Client: The target is a zinc-binding alcohol dehydrogenase from the Terrabacteria group.

Target sequence: MAIFGQGVMGLAVTQLARLNGATVIAVDTMPRRLALVQELGAEYTLDANAFDAAQAIKALTNHRGADVSIEITGAYNALQSAVRAAAYNSRVVVAGFFQGDGRGVFLGEEFHHNRIQIIASQISGSAPRLAYRWDRLRLNQTIMQLQAQGRLKLTCLISHTFEAQQAAQALRLLDEHTADVVQVVLEF

Starting nanobody, numbered sequentially along the chain: QVQLVETGGGLVQAGGSLRLSCAASGSTFSIKLMGWFRQAPGKEREFVATIYRNGDLTYYADSVKGRFTISRDNGKNMVYLQMHSLKPEDTAIYYCAAQRGIMTVEEEYYDYWGQGTQVTVSS

Computed backbone of the complex, before any changes:
């Protein structure tokens, strides 16, 4: 499984993928985030500024490609890499939000030749095909149980904590030092 | 503990060729990347090339692409840098480096370093 984007969501998805028995290849441009996701169980961590991510994923999978690609960044170049990295007849699950034109996404290449599926993943509720067994309450209880058991680690994703009165400092950190940030928390 | 020893440095004329070798010893099982950095006089150390130890994934700095080839021995403990079409700007101390962690070119994520070998390219 290839996971593009190692913010808070990608770090959580990596842990859940490992609990389901997947080998995770984690991709980001920020080495600090790659260090965190490695400690959380990613088998491979790739700096997309150093490596062509799709080429590297194919090399790491004996040229087969990823059985599932998950795109979380909302960047069209990362979506293109996720499509290029996917194995034949495999899916790309898009959890990121895209703005503007889809320039740099080439549907006449690996998308077409490898019969790739691009599937939207929306935050609202359970996926329709799982709703017969899973509701929001069961999902929330399962996540809380995994955290209580130490099988899902969420507190280590908090990179910075501020008092609510320091909100301007927190916003400055997000603006000026983005590479050092994973999750900022305000305490009230 | 991992120890890295470079060999093969020396003096060569511009347009010439040189082959560097790096021998890794000790607890080498956990190494994912082995590669080369270089430091010219008065400059910061810079990335040259790296190879994934258990696969044929390689990466090169733009300044050496097409002229340098990184390779490994079947035994997984030797890494080679074959340098062709050498230029005076390739003059540097060349360091072998290894990492157990992130597949990146950032030097702070390389855990093990050799002592370096001098390469001098005369015009």
């Amino acid at each position: 499984m290839a996971i593009f984007g190692q913010g808070v969501m990608g770090l959580a998805v990596t842990q859940l993928a490992r609990l389901n028995g997947a080998t995770v290849i984690a991709v980001d441009t920020m080495p600090r985030r790659l260090a965190l996701v490695q400690e959380l169980g990613a088998e491979y961590t790739l700096d997309a500024n150093a490596f062509d991510a799709a080429q590297a994923i194919k090399a790491l999978t004996n040229h087969r490609g990823a059985d599932v690609s998950i795109e979380i960044t909302g960047a069209y170049n990362a979506l293109q890499s996720a499509v290029r990295a996917a194995a034949y007849n495999s899916r790309v699950v898009v959890a990121g939000f895209f703005q503007g034109d889809g320039r740099g996404v080439f549907l006449g290449e690996e998308f077409h030749h490898n019969r790739i599926q691009i599937i939207a993943s929306q935050i609202s509720g359970s996926a329709p095909r799982l709703a017969y067994r899973w509701d929001r309450l069961r999902l929330n209880q399962t996540i809380m149980q995994l955290q209580a058991q130490g099988r899902l680690k969420l507190t280590c994703l908090i990179s910075h904590t501020f008092e609510a009165q320091q909100a301007a400092q927190a916003l400055r950190l997000l603006d000026e030092h983005t590479a050092d940030v994973v999750q900022v928390v305000l305490e009230f | 503990q991992v120890q890295l020893v470079e060999t093969g440095g020396g003096l060569v004329q511009a347009g010439g060729s040189l082959r560097l070798s790096c021998a890794a010893s000790g607890s080498t099982f956990s190494i994912k990347l082995m590669g080369w950095f270089r430091q010219a006089p008065g400059k910061e150390r810079e990335f040259v090339a790296t190879i994934y130890r258990n696969g044929d994934l390689t990466y090169y700095a733009d300044s050496v692409k097409g002229r340098f080839t990184i390779s490994r021995d079947n035994g997984k403990n030797m890494v080679y840098l074959q340098m062709h079409s050498l230029k005076p700007e390739d003059t540097a101390i060349y360091y072998c480096a290894a990492q157990r962690g992130i597949m990146t070119v950032e030097e702070e994520y390389y855990d093990y370093w050799g002592q370096g070998t001098q390469v001098t390219v005369s015009s």

Consultant: All structures and binding effects here are computed estimates that only experiments could confirm.

Client: What happens with the binder's Gly101 to Leu and Tyr109 to Met, both in CDR3?

Consultant: That design ranks far worse. Originally, Gly101's backbone hydrogen-bonds to target Gln38, and Tyr109 rests against target Pro31. The variant has no reliable pose. Leucine may crowd the loop, or methionine may poorly replace a flat ring. The starting sequence remains our template, the design we build on.

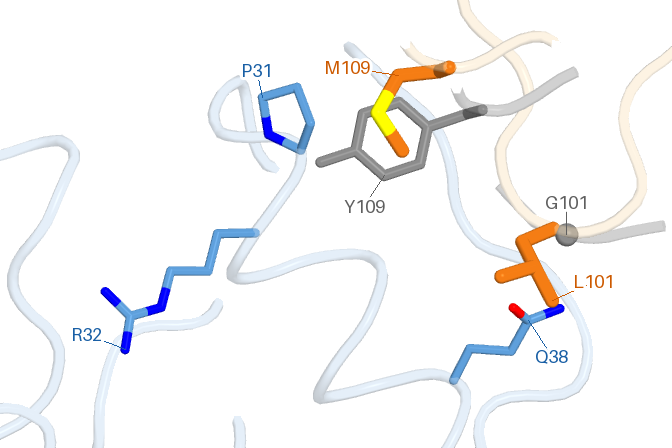
Gly101 to Leu and Tyr109 to Met near target Pro31, Arg32 and Gln38, with old side chains gray, new ones orange and target residues blue. Each close-up shows one of several predicted models, with close polar atoms joined by dashes; a bond that most other predictions lack is treated as absent in the text.

Client: And Met103 to Leu with Val105 to Thr, in the same loop?

Consultant: Computed binding goes down. Leu103 keeps methionine's backbone hydrogen bonds to the target strand at Thr45 and Asp47, still touches Leu46, and adds Phe51. Position 105 shifts from target Ala50 to Phe51. Binder Lys32 gains a salt bridge with target Glu43, but Gly101 loses its bond. The added contacts apparently don't compensate.

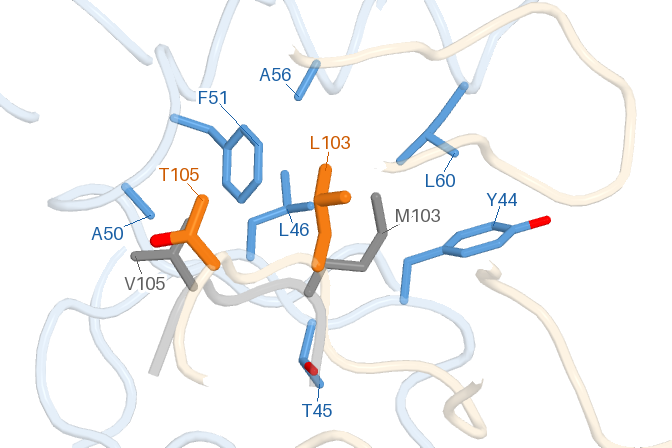
Met103 to Leu and Val105 to Thr beside target Thr45, Leu46, Ala50 and Phe51.

Client: What about Ile102 to Phe alone?

Consultant: It is predicted to diminish binding sharply. In CDR3, Ile102 sits against Leu34 and Ala35 on a target helix, whereas the phenylalanine version cannot be placed with confidence. I infer that the spot has too little room for a ring.

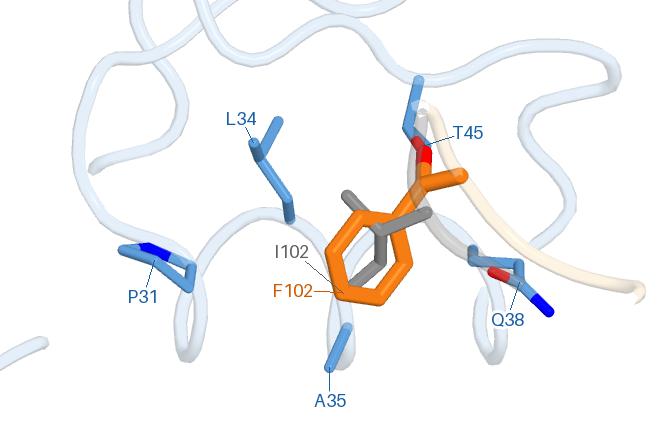
Ile102 to Phe by target Pro31, Leu34, Ala35 and Gln38.

Client: How does Tyr59 to Asp fare with Gly101 to Ser?

Consultant: It ranks worse. The template's Tyr59, in CDR2, covers target Ala50 and Phe51, and Gly101 bonds to Gln38; the variant's pose is uncertain. A charge could be costly against that nonpolar patch, though serine may contribute too.

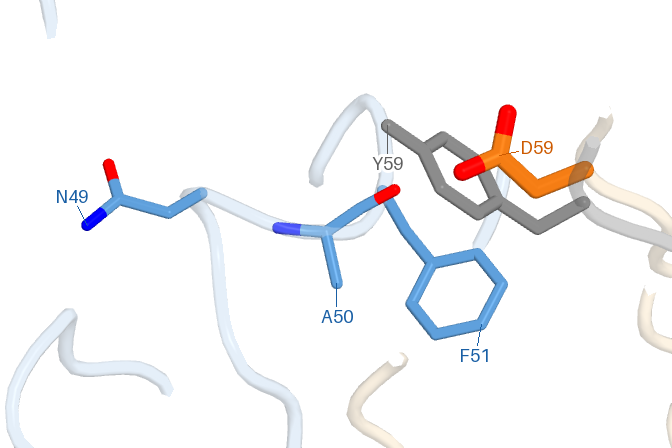
Tyr59 to Asp near target Asn49, Ala50 and Phe51.

Client: Suppose Gly101 to Ser comes with Val105 to Leu?

Consultant: Computed binding drops. Position 101 trades its backbone bond to target Gln38 for one to Thr45, and Leu105 touches target Phe51 as well as Ala50. In CDR2, Tyr52 gains contact with target Tyr44, but Leu57 loses Phe51 and Tyr59 loses Ala50. The swaps may slightly reseat the binder, at CDR2's expense.

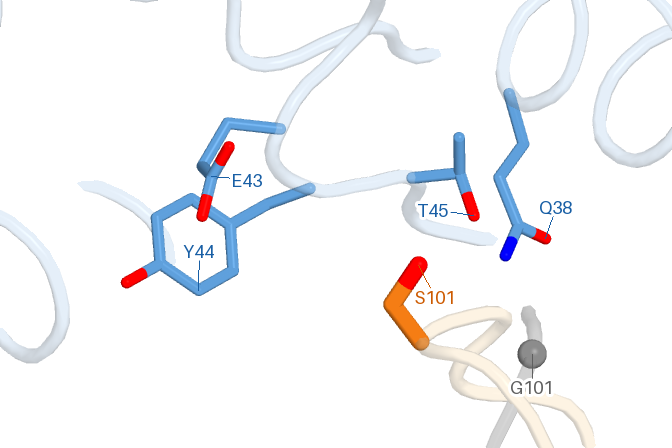
Gly101 to Ser among target Gln38, Glu43, Tyr44 and Thr45.

Client: What do Tyr59 to Phe and Tyr109 to Trp do?

Consultant: The design ranks about level with the template. Phe59 keeps target Phe51 but drops Ala50, and binder Leu57 comes off Phe51. The broader Trp109 extends from target Pro31 to Arg32 and Ala35. Gains and losses may cancel, and the template stays.

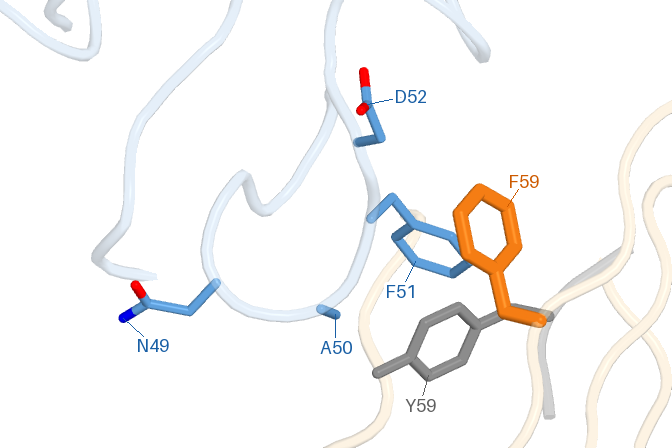
Tyr59 to Phe beside target Asn49, Ala50, Phe51 and Asp52.

Client: And Lys32 to Tyr, in CDR1, with Tyr109 to Gly?

Consultant: Computed binding falls steeply. Lys32 normally donates a hydrogen bond to target Glu43's backbone, while Tyr109 covers Pro31. No dependable pose emerges after the swaps. Losing either the lysine's amine or the tyrosine's ring could be responsible.

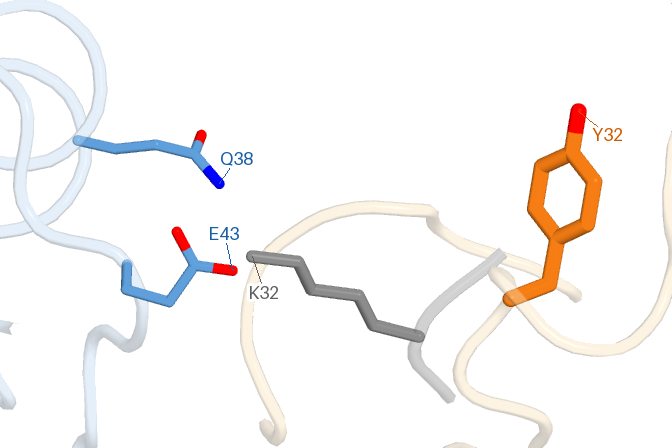
Lys32 to Tyr near target Gln38 and Glu43, with the variant laid onto the earlier design's pose.

Client: How about Tyr59 to Phe with Tyr109 to Arg?

Consultant: This ranks far worse. The template's tyrosines contact target Ala50, Phe51 and Pro31, but this variant has no trustworthy placement. Since Phe59 is tolerated alongside Trp109, the comparison points to arginine. Target Pro31 probably favors a ring, and neighboring Arg32 may repel a positive charge.

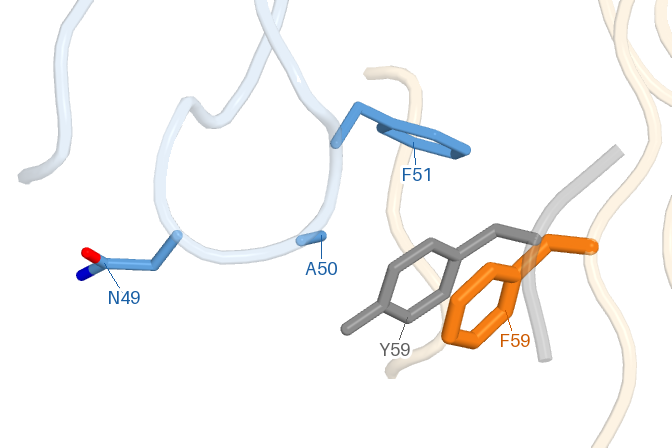
Tyr59 to Phe shown with target Asn49, Ala50 and Phe51.

Client: What comes of Thr50 to Ile and Thr104 to Ser?

Consultant: Together they are predicted to diminish binding greatly. CDR2's Thr50 touches target Phe51, and CDR3's Thr104 both hydrogen-bonds to and leans on target Asp47. The new pose is unresolved. Isoleucine adds bulk, while serine keeps the hydroxyl but loses a methyl; either might spoil a close fit.

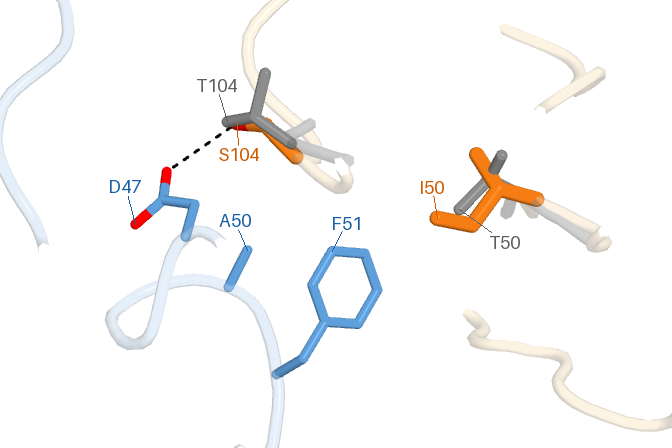
Thr104 to Ser and Thr50 to Ile around target Asp47, Ala50 and Phe51.

Client: What about Ile102 to Val alone?

Consultant: Computed binding goes up. Valine retains isoleucine's contacts with target Leu34 and Ala35 and adds Pro31. The backbone bond to target Gln38 passes from binder Gly101 to Arg100. Being one carbon smaller probably lets the loop settle closer to the helix, consistent with the phenylalanine result. This becomes the template.

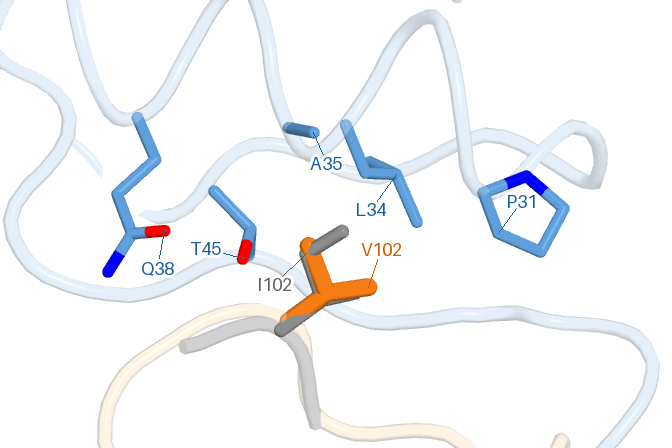
Ile102 to Val against target Pro31, Leu34, Ala35 and Gln38.

Client: On that template, what does Val105 to Met do?

Consultant: It ranks far worse. Val105 rests on target Ala50, and with methionine the complex has no convincing pose. A compact nonpolar side chain seems to suit this loop surface, which also fits the earlier designs with larger leucine or polar threonine.

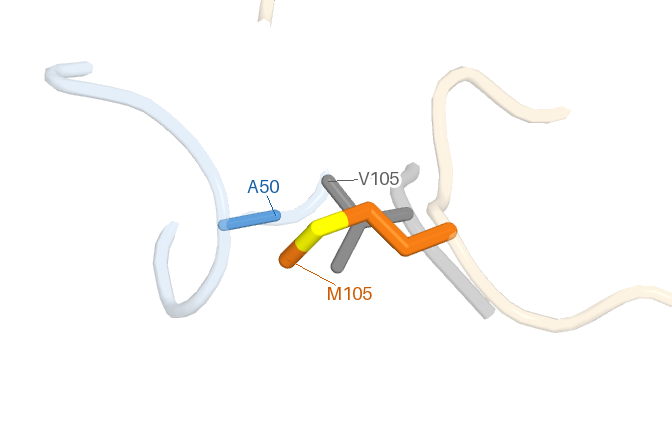
Val105 to Met next to target Ala50.

Client: And Leu33 to Ile with Asp56 to Gly?

Consultant: The pair is predicted to diminish binding severely. Leu33, in CDR1, lies against target Phe51, while Asp56, in CDR2, only grazes target Ala59 and His63. The variant's placement is unreliable. Different branching at 33 or a looser backbone at 56 could matter, but they can't be separated here.

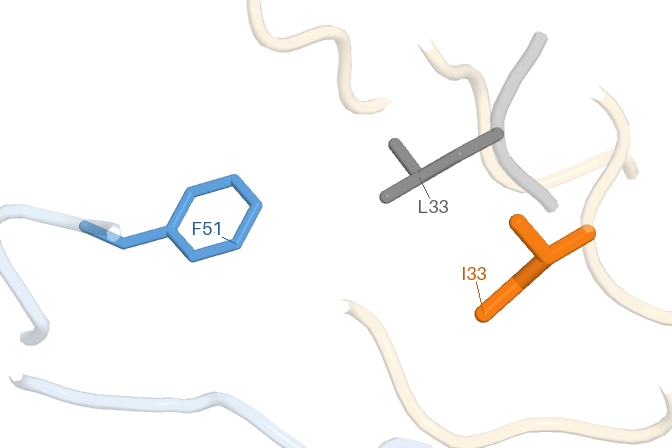
Leu33 to Ile beside target Phe51.

Client: How do Asp56 to Glu and Tyr59 to Ile compare?

Consultant: That design ranks better. Glutamate, one carbon longer, turns a glancing contact into a hydrogen bond with target His63. Ile59 keeps target Phe51 while giving up Ala50. Binder Asn54 gains a bond to target Ala59's backbone, and Val102 takes over the Gln38 bond from Arg100. The extra polar links plausibly help, though neither swap is isolated. Both enter the template.

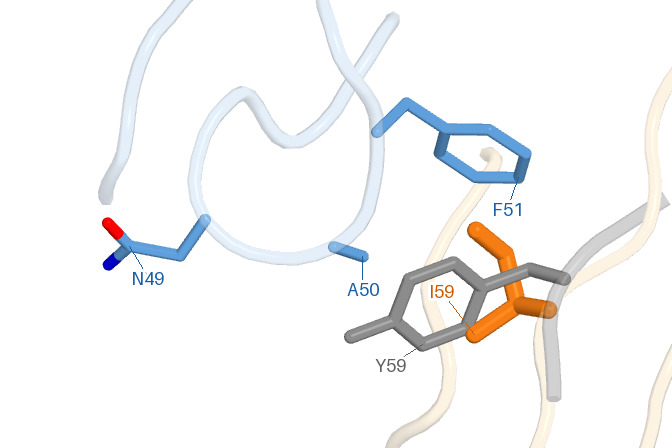
Tyr59 to Ile near target Asn49, Ala50 and Phe51.

Client: What follows from Lys32 to Gly with Asn54 to Ser?

Consultant: Computed binding goes down. In the template, Lys32 bonds to target Glu43's backbone and lies along Tyr44, and Asn54 bonds to target Ala59's backbone. Neither replacement holds a steady contact, probably for lack of reach, and Val102's bond to Gln38 also disappears.

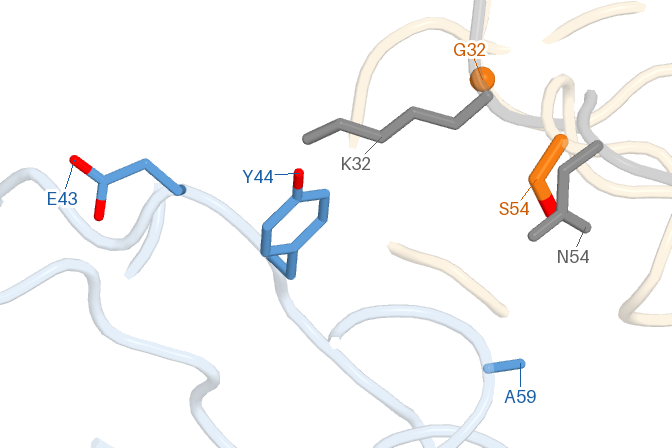
Lys32 to Gly and Asn54 to Ser with target Glu43, Tyr44 and Ala59.

Client: And Arg53 to Phe with Val102 to Trp?

Consultant: It ranks far worse. CDR2's Arg53 merely brushes target Tyr44, whereas Val102 nestles against target Pro31, Leu34 and Ala35 and bonds to Gln38. The variant cannot be docked with confidence. Crowding by tryptophan would match the result for Phe102, although the swap at 53 may contribute.

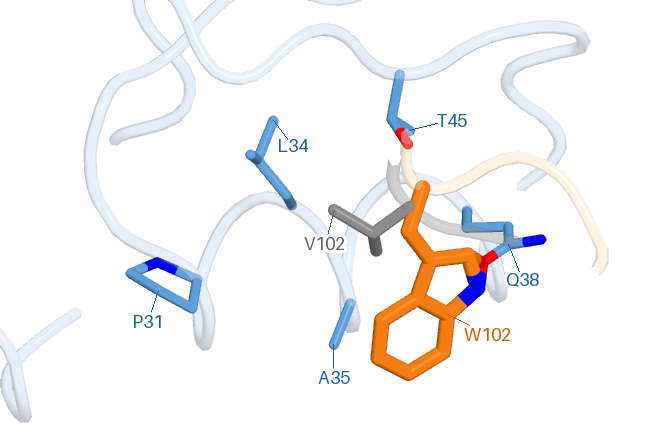
Val102 to Trp by target Pro31, Leu34, Ala35 and Gln38.

Client: What about Ile59 to Thr with Gln99 to Leu?

Consultant: They are predicted to boost binding. Where isoleucine touches only target Phe51, threonine also contacts Ala50 and hydrogen-bonds to its backbone. Binder Thr50 regains contact with Phe51. Position 99, in CDR3, has no steady target contact either way. Threonine's pairing of methyl and hydroxyl is a plausible explanation, but leucine could act indirectly. The template takes both.

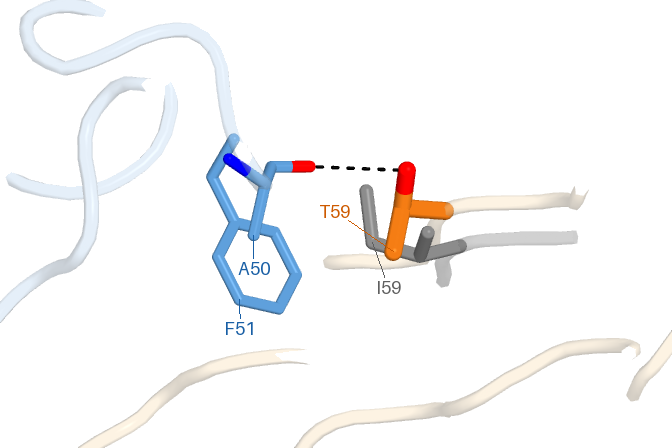
Ile59 to Thr against target Ala50 and Phe51.

Client: And Met103 to Thr alone?

Consultant: Computed binding goes down sharply. Thr103 keeps backbone bonds to target Thr45 and Asp47 and contact with Leu46, adding a side-chain bond to Thr45's backbone and contact with Phe51. Binder Lys32 loses target Tyr44. These contacts don't explain so large a drop. Methionine's unbranched chain may fit better, as the Leu103 design also suggests.

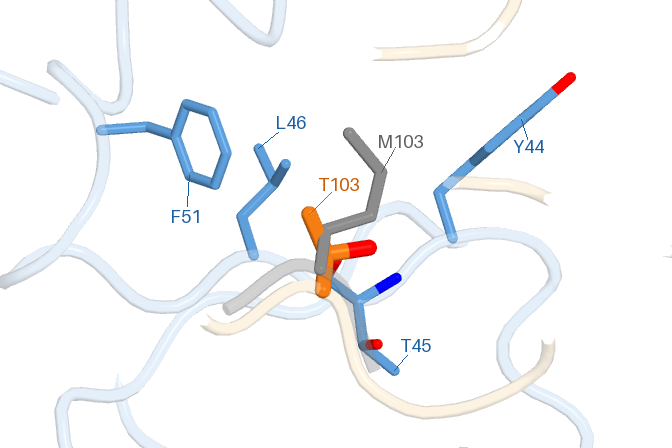
Met103 to Thr among target Tyr44, Thr45, Leu46 and Phe51.

Client: Which design is best overall?

Consultant: The one carrying Asp56 to Glu, Tyr59 to Thr, Gln99 to Leu and Ile102 to Val. It ranks far better than the start, and its predicted interface is confident.

Final sequence: QVQLVETGGGLVQAGGSLRLSCAASGSTFSIKLMGWFRQAPGKEREFVATIYRNGELTTYADSVKGRFTISRDNGKNMVYLQMHSLKPEDTAIYYCAALRGVMTVEEEYYDYWGQGTQVTVSS

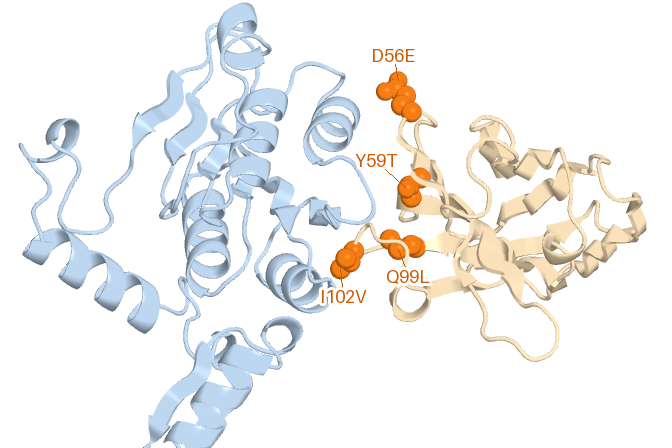
The whole final complex, with the target pale blue, the binder pale orange and side chains that differ from the start as orange spheres.

Client: So what does this target want from a binder?

Consultant: The predictions favor a closely fitted CDR3: small, nonpolar valines at 102 against the target helix and at 105 against target Ala50, Met103 pairing its backbone with the target strand, Thr104 bonding to target Asp47, and an aromatic ring at 109 over target Pro31.

Around target Phe51, they favor binder Leu33, Thr50, Leu57 and Thr59, the last also bonding to target Ala50's backbone, with binder Tyr52 covering target Leu60. Polar side chains need enough reach: binder Lys32 to target Glu43's backbone, Asn54 to target Ala59's backbone, and Glu56 to target His63.

They argue most directly against a ring at 102, threonine at 103, methionine at 105 and arginine at 109. Paired swaps also suggest caution about replacing Gly101, putting aspartate at 59, or shortening Lys32 and Asn54.